Mutational analysis of a nanobody designed against an Mth938 domain-containing protein

The target was the Mth938 domain-containing protein of Didymodactylos carnosus.

Target sequence, possibly a single domain: MDENADVRKKSPKINSISWGHMDVDGIGKGKDFKLYPGGASEWDWNVSNTKHTPGIQLMDVEELIRHESEYIVLSKGMKNQLEISKEVREHLENVKGSSSIKEYYIKTTEEAVEIYNKLANGNKRVGALIHSTC

Starting nanobody, numbered sequentially along the chain: EVQLVESGGGQVETGGSLRLSCQASGSISSLLYMAWFRQRPGKEREFVATIFISDDYPTYGSSVKGRFTISRDNAKSTVYLQMNSLKPEDTAVYYCYAISRSGISWGQGTQVTVSS

Co-folded model of the target and the binder:
Amino acid sequence: MDENADVRKKSPKINSISWGHMDVDGIGKGKDFKLYPGGASEWDWNVSNTKHTPGIQLMDVEELIRHESEYIVLSKGMKNQLEISKEVREHLENVKGSSSIKEYYIKTTEEAVEIYNKLANGNKRVGALIHSTC
Amino acid sequence: EVQLVESGGGQVETGGSLRLSCQASGSISSLLYMAWFRQRPGKEREFVATIFISDDYPTYGSSVKGRFTISRDNAKSTVYLQMNSLKPEDTAVYYCYAISRSGISWGQGTQVTVSS
């Protein structure tokens, strides 16, 4: 039997977080990350035209869903300044409890990292948008 | 804005097949993905299938996996749901759903009735 056929893609651990700095295990360092089963990438707000208001955009969340995240964690920033757009809230409610999305969380960044790491360490397919400043 | 129009609903016997279509129009260049949801009598609306516009990658709800197939015809801006081995519990209003950079769009719904 091929042992690799039994291994689920893992969501990477966040090794550390502080104001403006995040270290993602096996990936690298940066300020803002999209994390998901199998990897992480830099979260560039210019690509999605994300701003603190009205907040996280549908395009930001799409990548987490595409990587088959079953749990989604959205951070509001260290100072709670990052909003979640109305469309994202509506979309997450539309898909919550389905076979693809089991649950989502909207938290301050420190709480978001704690929840993300707990789920990732428990081998859950968790995705996250983590913003390490305001 | 993206507008969605469903077609292909109807009545079919248990074990039969139907193919639903959803044609998208308007600001379709900004589409991220399209999906099908359904609402069975007395139940909440539930996810059925998704197709990602960039590469036609599909995902399915557990109750329909292996029986339903989602696909897309980019030239016609149309998404299809091929429903095979239909059961009475597949009876529902089926809704087309789209996510674009600017928002969410729903179709009007099309009734599928599977008789025993």

All structures and binding effects described here were inferred by computation, not observed in experiments.

The first round changed binder Asp55 to Asn, Tyr97 to Leu and Gly103 to Trp. Asp55 in CDR2 had formed a salt bridge with target Arg66. In CDR3, Tyr97 had hydrogen-bonded to target His91 and Asn94 while resting against His91, and Gly103 had grazed target Leu58 and Glu87. In terms of predicted binding, the combination was a large step backward from the starting design, which remained the running best. No reliable binding pose emerged. Losing the salt bridge or the tyrosine's hydrogen bonds may have contributed, but the effects could not be separated.

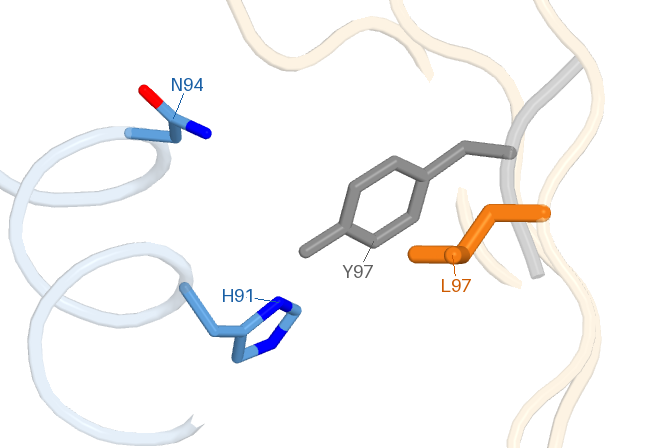
Binder Tyr97 to Leu beside target His91 and Asn94, with the old side chain gray, the new one orange and target residues blue. In every panel, a dashed line is a polar contact in that particular model; a bond that most other predictions lack is treated as absent in the text.

The second round changed Phe52 to Tyr in CDR2, where the phenyl ring had lain against target Glu62, Ile65 and Arg66. The variant was predicted to bind less tightly than the running best and was discarded. Tyr52 gained a hydrogen bond to Glu62 and still contacted Arg66, but no longer packed against Ile65. Binder Leu32 and Arg101 also lost their packing with target Met59, and binder Tyr57 its hydrogen bond to target Glu68. Accommodating the hydroxyl probably shifted the binder, costing more than the new bond returned.

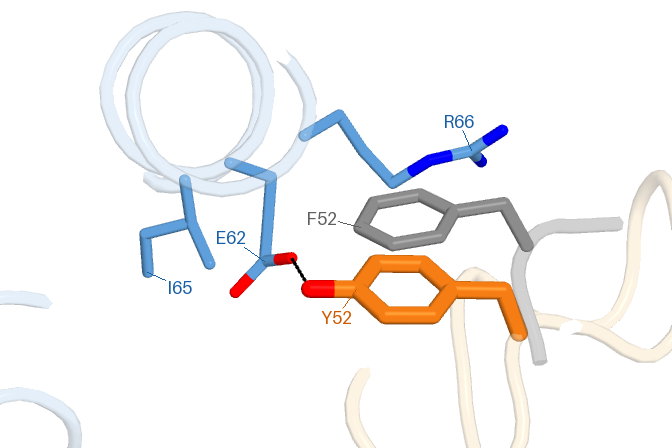
Binder Phe52 to Tyr, with target Glu62, Ile65 and Arg66.

The third round combined Tyr97 to Phe, Ser100 to Ile and Gly103 to Glu in CDR3. Tyr97 had bonded to target His91 and Asn94, whereas Ser100 and Gly103 had only brushed target Leu58, the glycine also grazing Glu87. In the model, this variant engaged the target far less strongly than the running best did. It could not be placed with confidence and was dropped. Removal of the tyrosine hydroxyl and a new negative charge near Glu87 were both plausible causes.

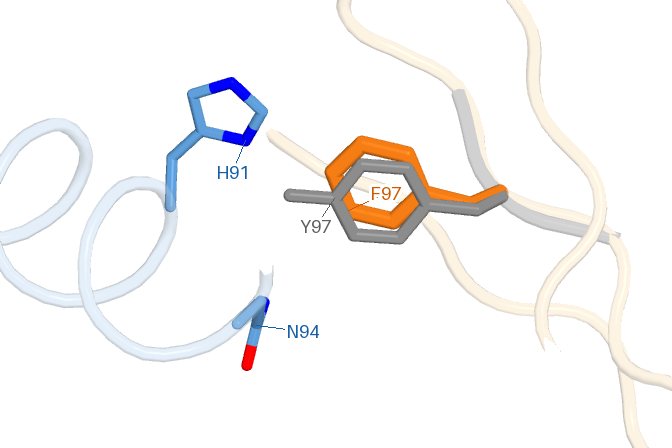
Binder Tyr97 to Phe, overlaid on the earlier pose, with target His91 and Asn94.

The fourth round changed binder Phe52 to Glu, Asp55 to Glu and Arg101 to Met. Phe52 had covered target Glu62, Ile65 and Arg66, and Asp55 had paired with that arginine. Arg101 in CDR3 had hydrogen-bonded to the backbone of target Val47 and leaned on Met59. The mutations appeared highly detrimental to computed binding and were not kept. No dependable pose was found. A carboxylate facing Glu62 may have been repelled, and methionine could not donate the backbone hydrogen bond, although neither effect was isolated.

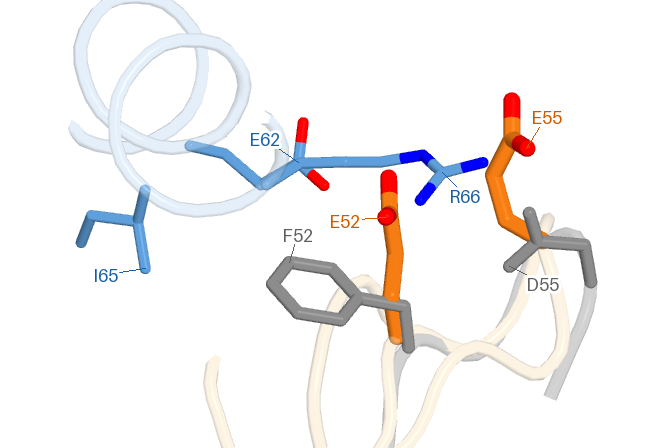
Binder Phe52 to Glu and Asp55 to Glu, overlaid on the earlier pose, with target Glu62, Ile65 and Arg66.

The fifth round changed only binder Phe52 to Ile, replacing the ring that lay across target Glu62, Ile65 and Arg66. The mutation was expected to weaken binding greatly and was rejected. The complex had no well-defined arrangement, suggesting that hydrophobicity was not enough: a shorter, branched side chain probably could not cover this helical surface as a flat ring did.

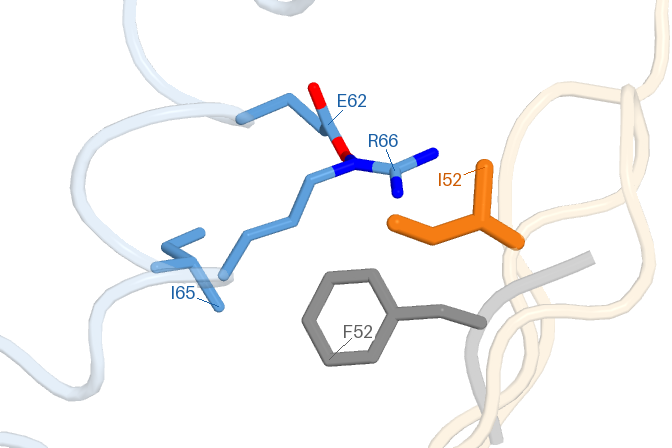
Binder Phe52 to Ile, with target Glu62, Ile65 and Arg66.

The sixth round changed Leu32 to Arg and Tyr33 to Ser in CDR1, and Ser100 to Gly in CDR3. Leu32 had packed against target Met59, Tyr33 had both contacted and hydrogen-bonded to target His91, and Ser100 had skimmed target Leu58. For predicted binding, the set was a major step back from the running best and was abandoned. It yielded no trustworthy pose. Placing a charge at a nonpolar contact, removing a ring or loosening CDR3 could each have contributed.

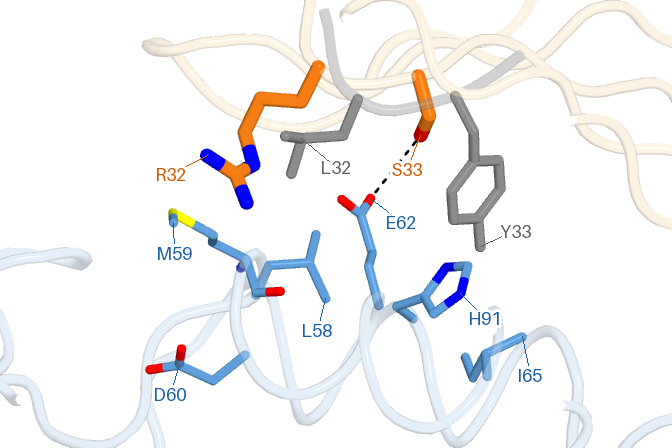
Binder Leu32 to Arg and Tyr33 to Ser, with target residues including Leu58, Met59, Glu62 and His91.

The seventh round made binder Tyr97 to Phe alone, keeping the ring that met target His91 but deleting the hydroxyl that bonded to His91 and Asn94. The variant was predicted to bind much less tightly than the running best and was set aside. Its position on the target was unresolved. Because only the hydroxyl differed, its hydrogen bonds seemed to be an important anchor, and their loss could have sufficed to explain the third round.

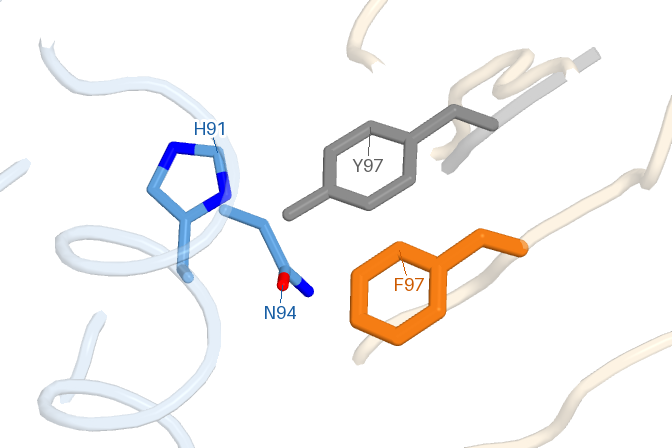
Binder Tyr97 to Phe, with target His91 and Asn94.

The eighth round changed Ile99 to Tyr in CDR3, where the isoleucine had nestled against target Leu58 and His91. As modelled, the variant engaged the target far more weakly than the running best did, and Ile99 was retained. No convincing pose was obtained. The long, rigid tyrosine was probably too large for the space between these two helical residues.

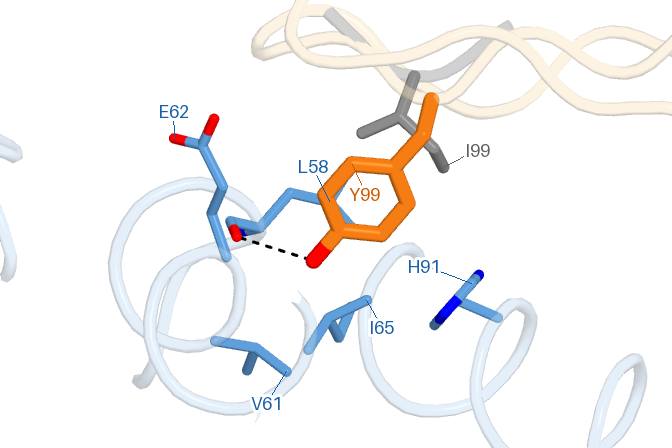
Binder Ile99 to Tyr, with target Leu58, Val61, Glu62, Ile65 and His91.

The ninth round changed binder Tyr97 to Ser, again replacing the partner of target His91 and Asn94. The mutation appeared severely detrimental to predicted binding and was discarded. The binder could not be positioned reliably. Serine offered a hydroxyl, but presumably lacked both the reach to use it and the ring that had rested on His91.

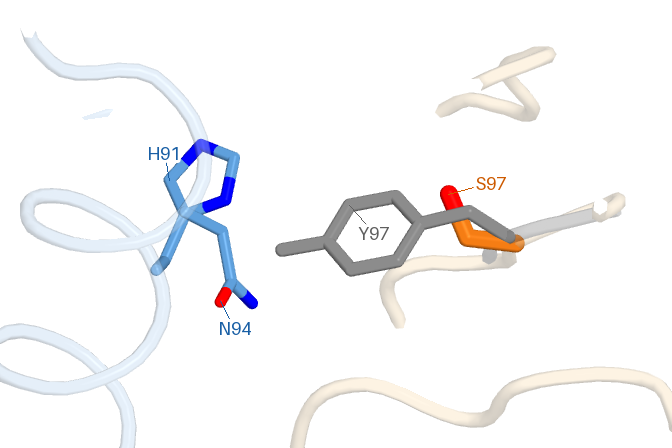
Binder Tyr97 to Ser, overlaid on the earlier pose, with target His91 and Asn94.

The tenth round changed binder Phe52 to Pro at the contact with target Glu62, Ile65 and Arg66. This was expected to weaken binding sharply, so the starting design remained the running best. No credible pose resulted. Proline removed the aromatic surface and may also have distorted the CDR2 backbone.

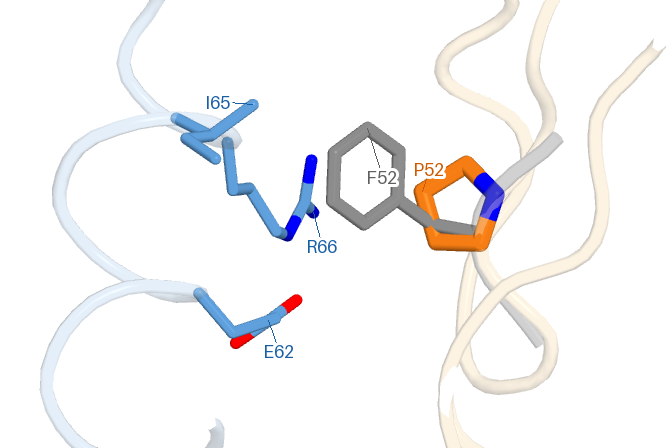
Binder Phe52 to Pro, overlaid on the earlier pose, with target Glu62, Ile65 and Arg66.

The eleventh round changed Gly103 to Arg, at a CDR3 position that had made only glancing contact with target Leu58 and Glu87. In terms of predicted binding, the mutation was an improvement, and the variant became the running best. Arg103 merely brushed Leu58, so its contacts did not explain the gain. Longer-range attraction to acidic target residues or a less flexible loop was possible.

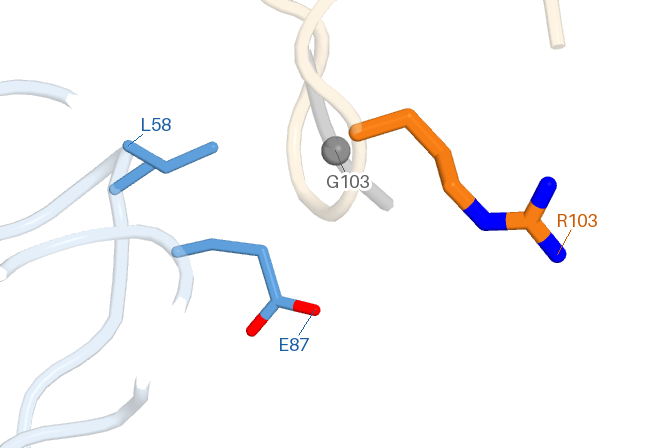
Binder Gly103 to Arg, with target Leu58 and Glu87.

The twelfth round added Met34 to Val, Tyr57 to Phe and Ile99 to Val to the Arg103 design. Met34 in CDR1 had made no persistent target contact, Tyr57 in CDR2 had packed against and hydrogen-bonded to target Glu68, and Ile99 had touched target Leu58 and His91. The variant was predicted to bind more tightly than the running best, and all three mutations were carried forward. Val34 likewise had no lasting contact, Phe57 lost the hydrogen bond but packed against Arg66 as well as Glu68, and Val99 kept only Leu58. The phenyl ring may have suited the aliphatic stems of those charged target residues, and valine may have eased crowding, but no single mutation could be credited.

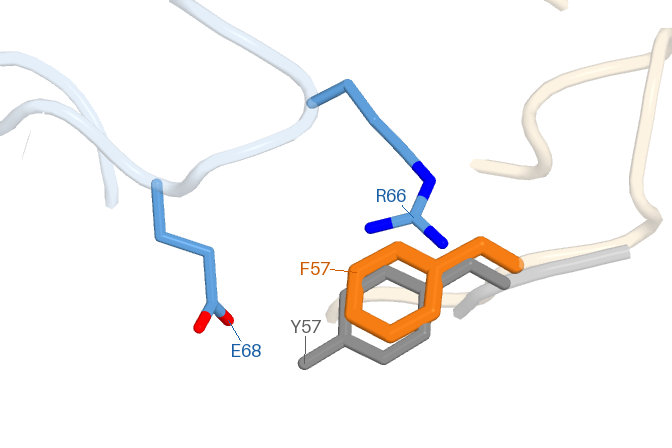
Binder Tyr57 to Phe, with target Arg66 and Glu68.

The thirteenth round changed binder Phe57 to Asp, replacing the ring that lay against target Arg66 and Glu68. In the prediction, this variant engaged the target less strongly than the running best did, and Phe57 stayed. Asp57 made no stable target contact, even with Arg66. It was probably too short to replace the ring's packing and may have been repelled by Glu68.

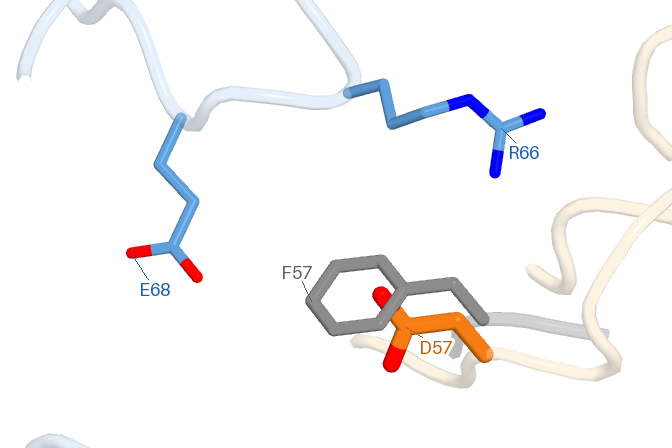
Binder Phe57 to Asp, with target Arg66 and Glu68.

The fourteenth round changed binder Arg101 to Gly. The arginine had bonded to the backbone of target Val47 and lain against Met59. The mutation appeared strongly detrimental to modelled binding and was not adopted. No pose could be assigned with confidence. Removing the side chain probably released a tether to the target, and glycine may also have made CDR3 more mobile.

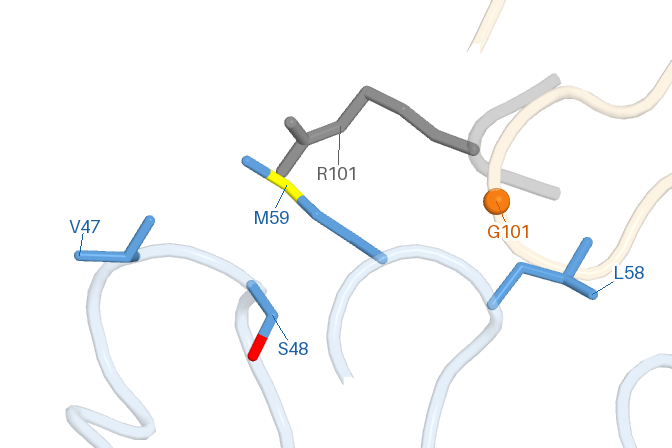
Binder Arg101 to Gly, overlaid on the earlier pose, with target Val47, Ser48, Leu58 and Met59.

The fifteenth round changed Tyr33 to Ala in CDR1. In the running best, this tyrosine had packed against target Glu62, Ile65 and His91, without its original hydrogen bond. The mutation was expected to improve binding and was kept. Ala33 only grazed Glu62, and binder Arg101 lost its packing with target Met59, so these contacts did not account for the result. The smaller side chain may have let neighbouring residues settle more closely onto the target helices.

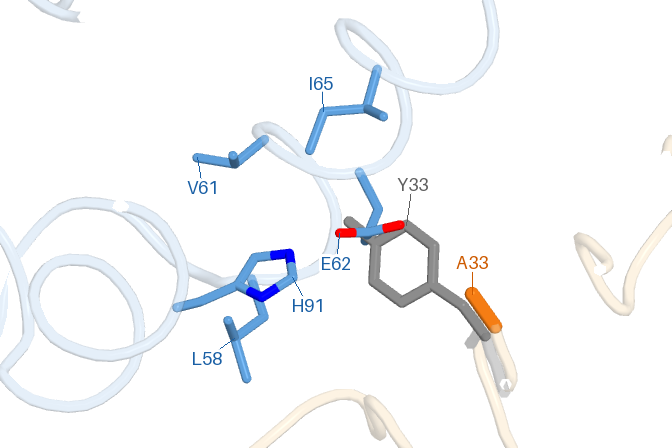
Binder Tyr33 to Ala, with target Leu58, Val61, Glu62, Ile65 and His91.

The best design overall carried Tyr33 to Ala, Met34 to Val, Tyr57 to Phe, Ile99 to Val and Gly103 to Arg. It was predicted to bind far better than the starting nanobody, with a confidently modelled interface.

Final sequence: EVQLVESGGGQVETGGSLRLSCQASGSISSLLAVAWFRQRPGKEREFVATIFISDDFPTYGSSVKGRFTISRDNAKSTVYLQMNSLKPEDTAVYYCYAVSRSRISWGQGTQVTVSS

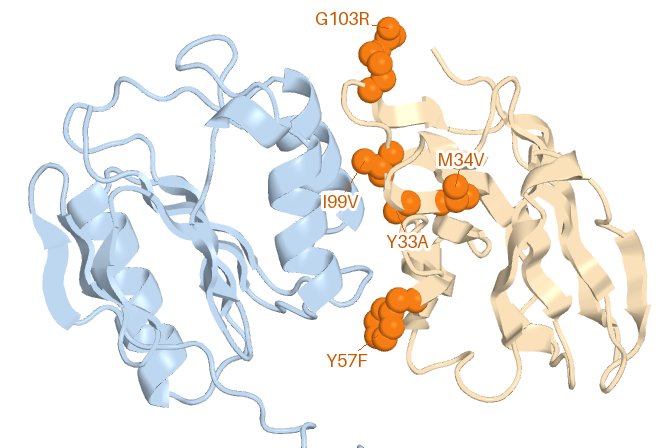
The final complex, with the target pale blue, the binder pale orange and side chains that differ from the start as orange spheres.

Taken together, the predictions favored a binder anchored by Tyr97, with its ring and hydroxyl meeting target His91 and Asn94; by Phe52, with a plain phenyl ring across target Glu62, Ile65 and Arg66; and by Arg101, a long hydrogen-bond donor reaching the backbone of target Val47. They preferred a ring to an acid at binder position 57, beside target Arg66 and Glu68, and Arg to Gly at binder position 103. The best model also held the salt bridge from binder Asp55 to target Arg66, aliphatic packing by binder Leu32, Val99 and Ile104 around target Leu58, and framework contacts from Phe47 and Trp106 to target Ser98 and Asn94, respectively, although these contributions were not isolated. The predictions disfavored every tested replacement of binder Phe52, Tyr97 or Arg101, as well as tyrosine at binder positions 33 and 99, where smaller nonpolar side chains fared better.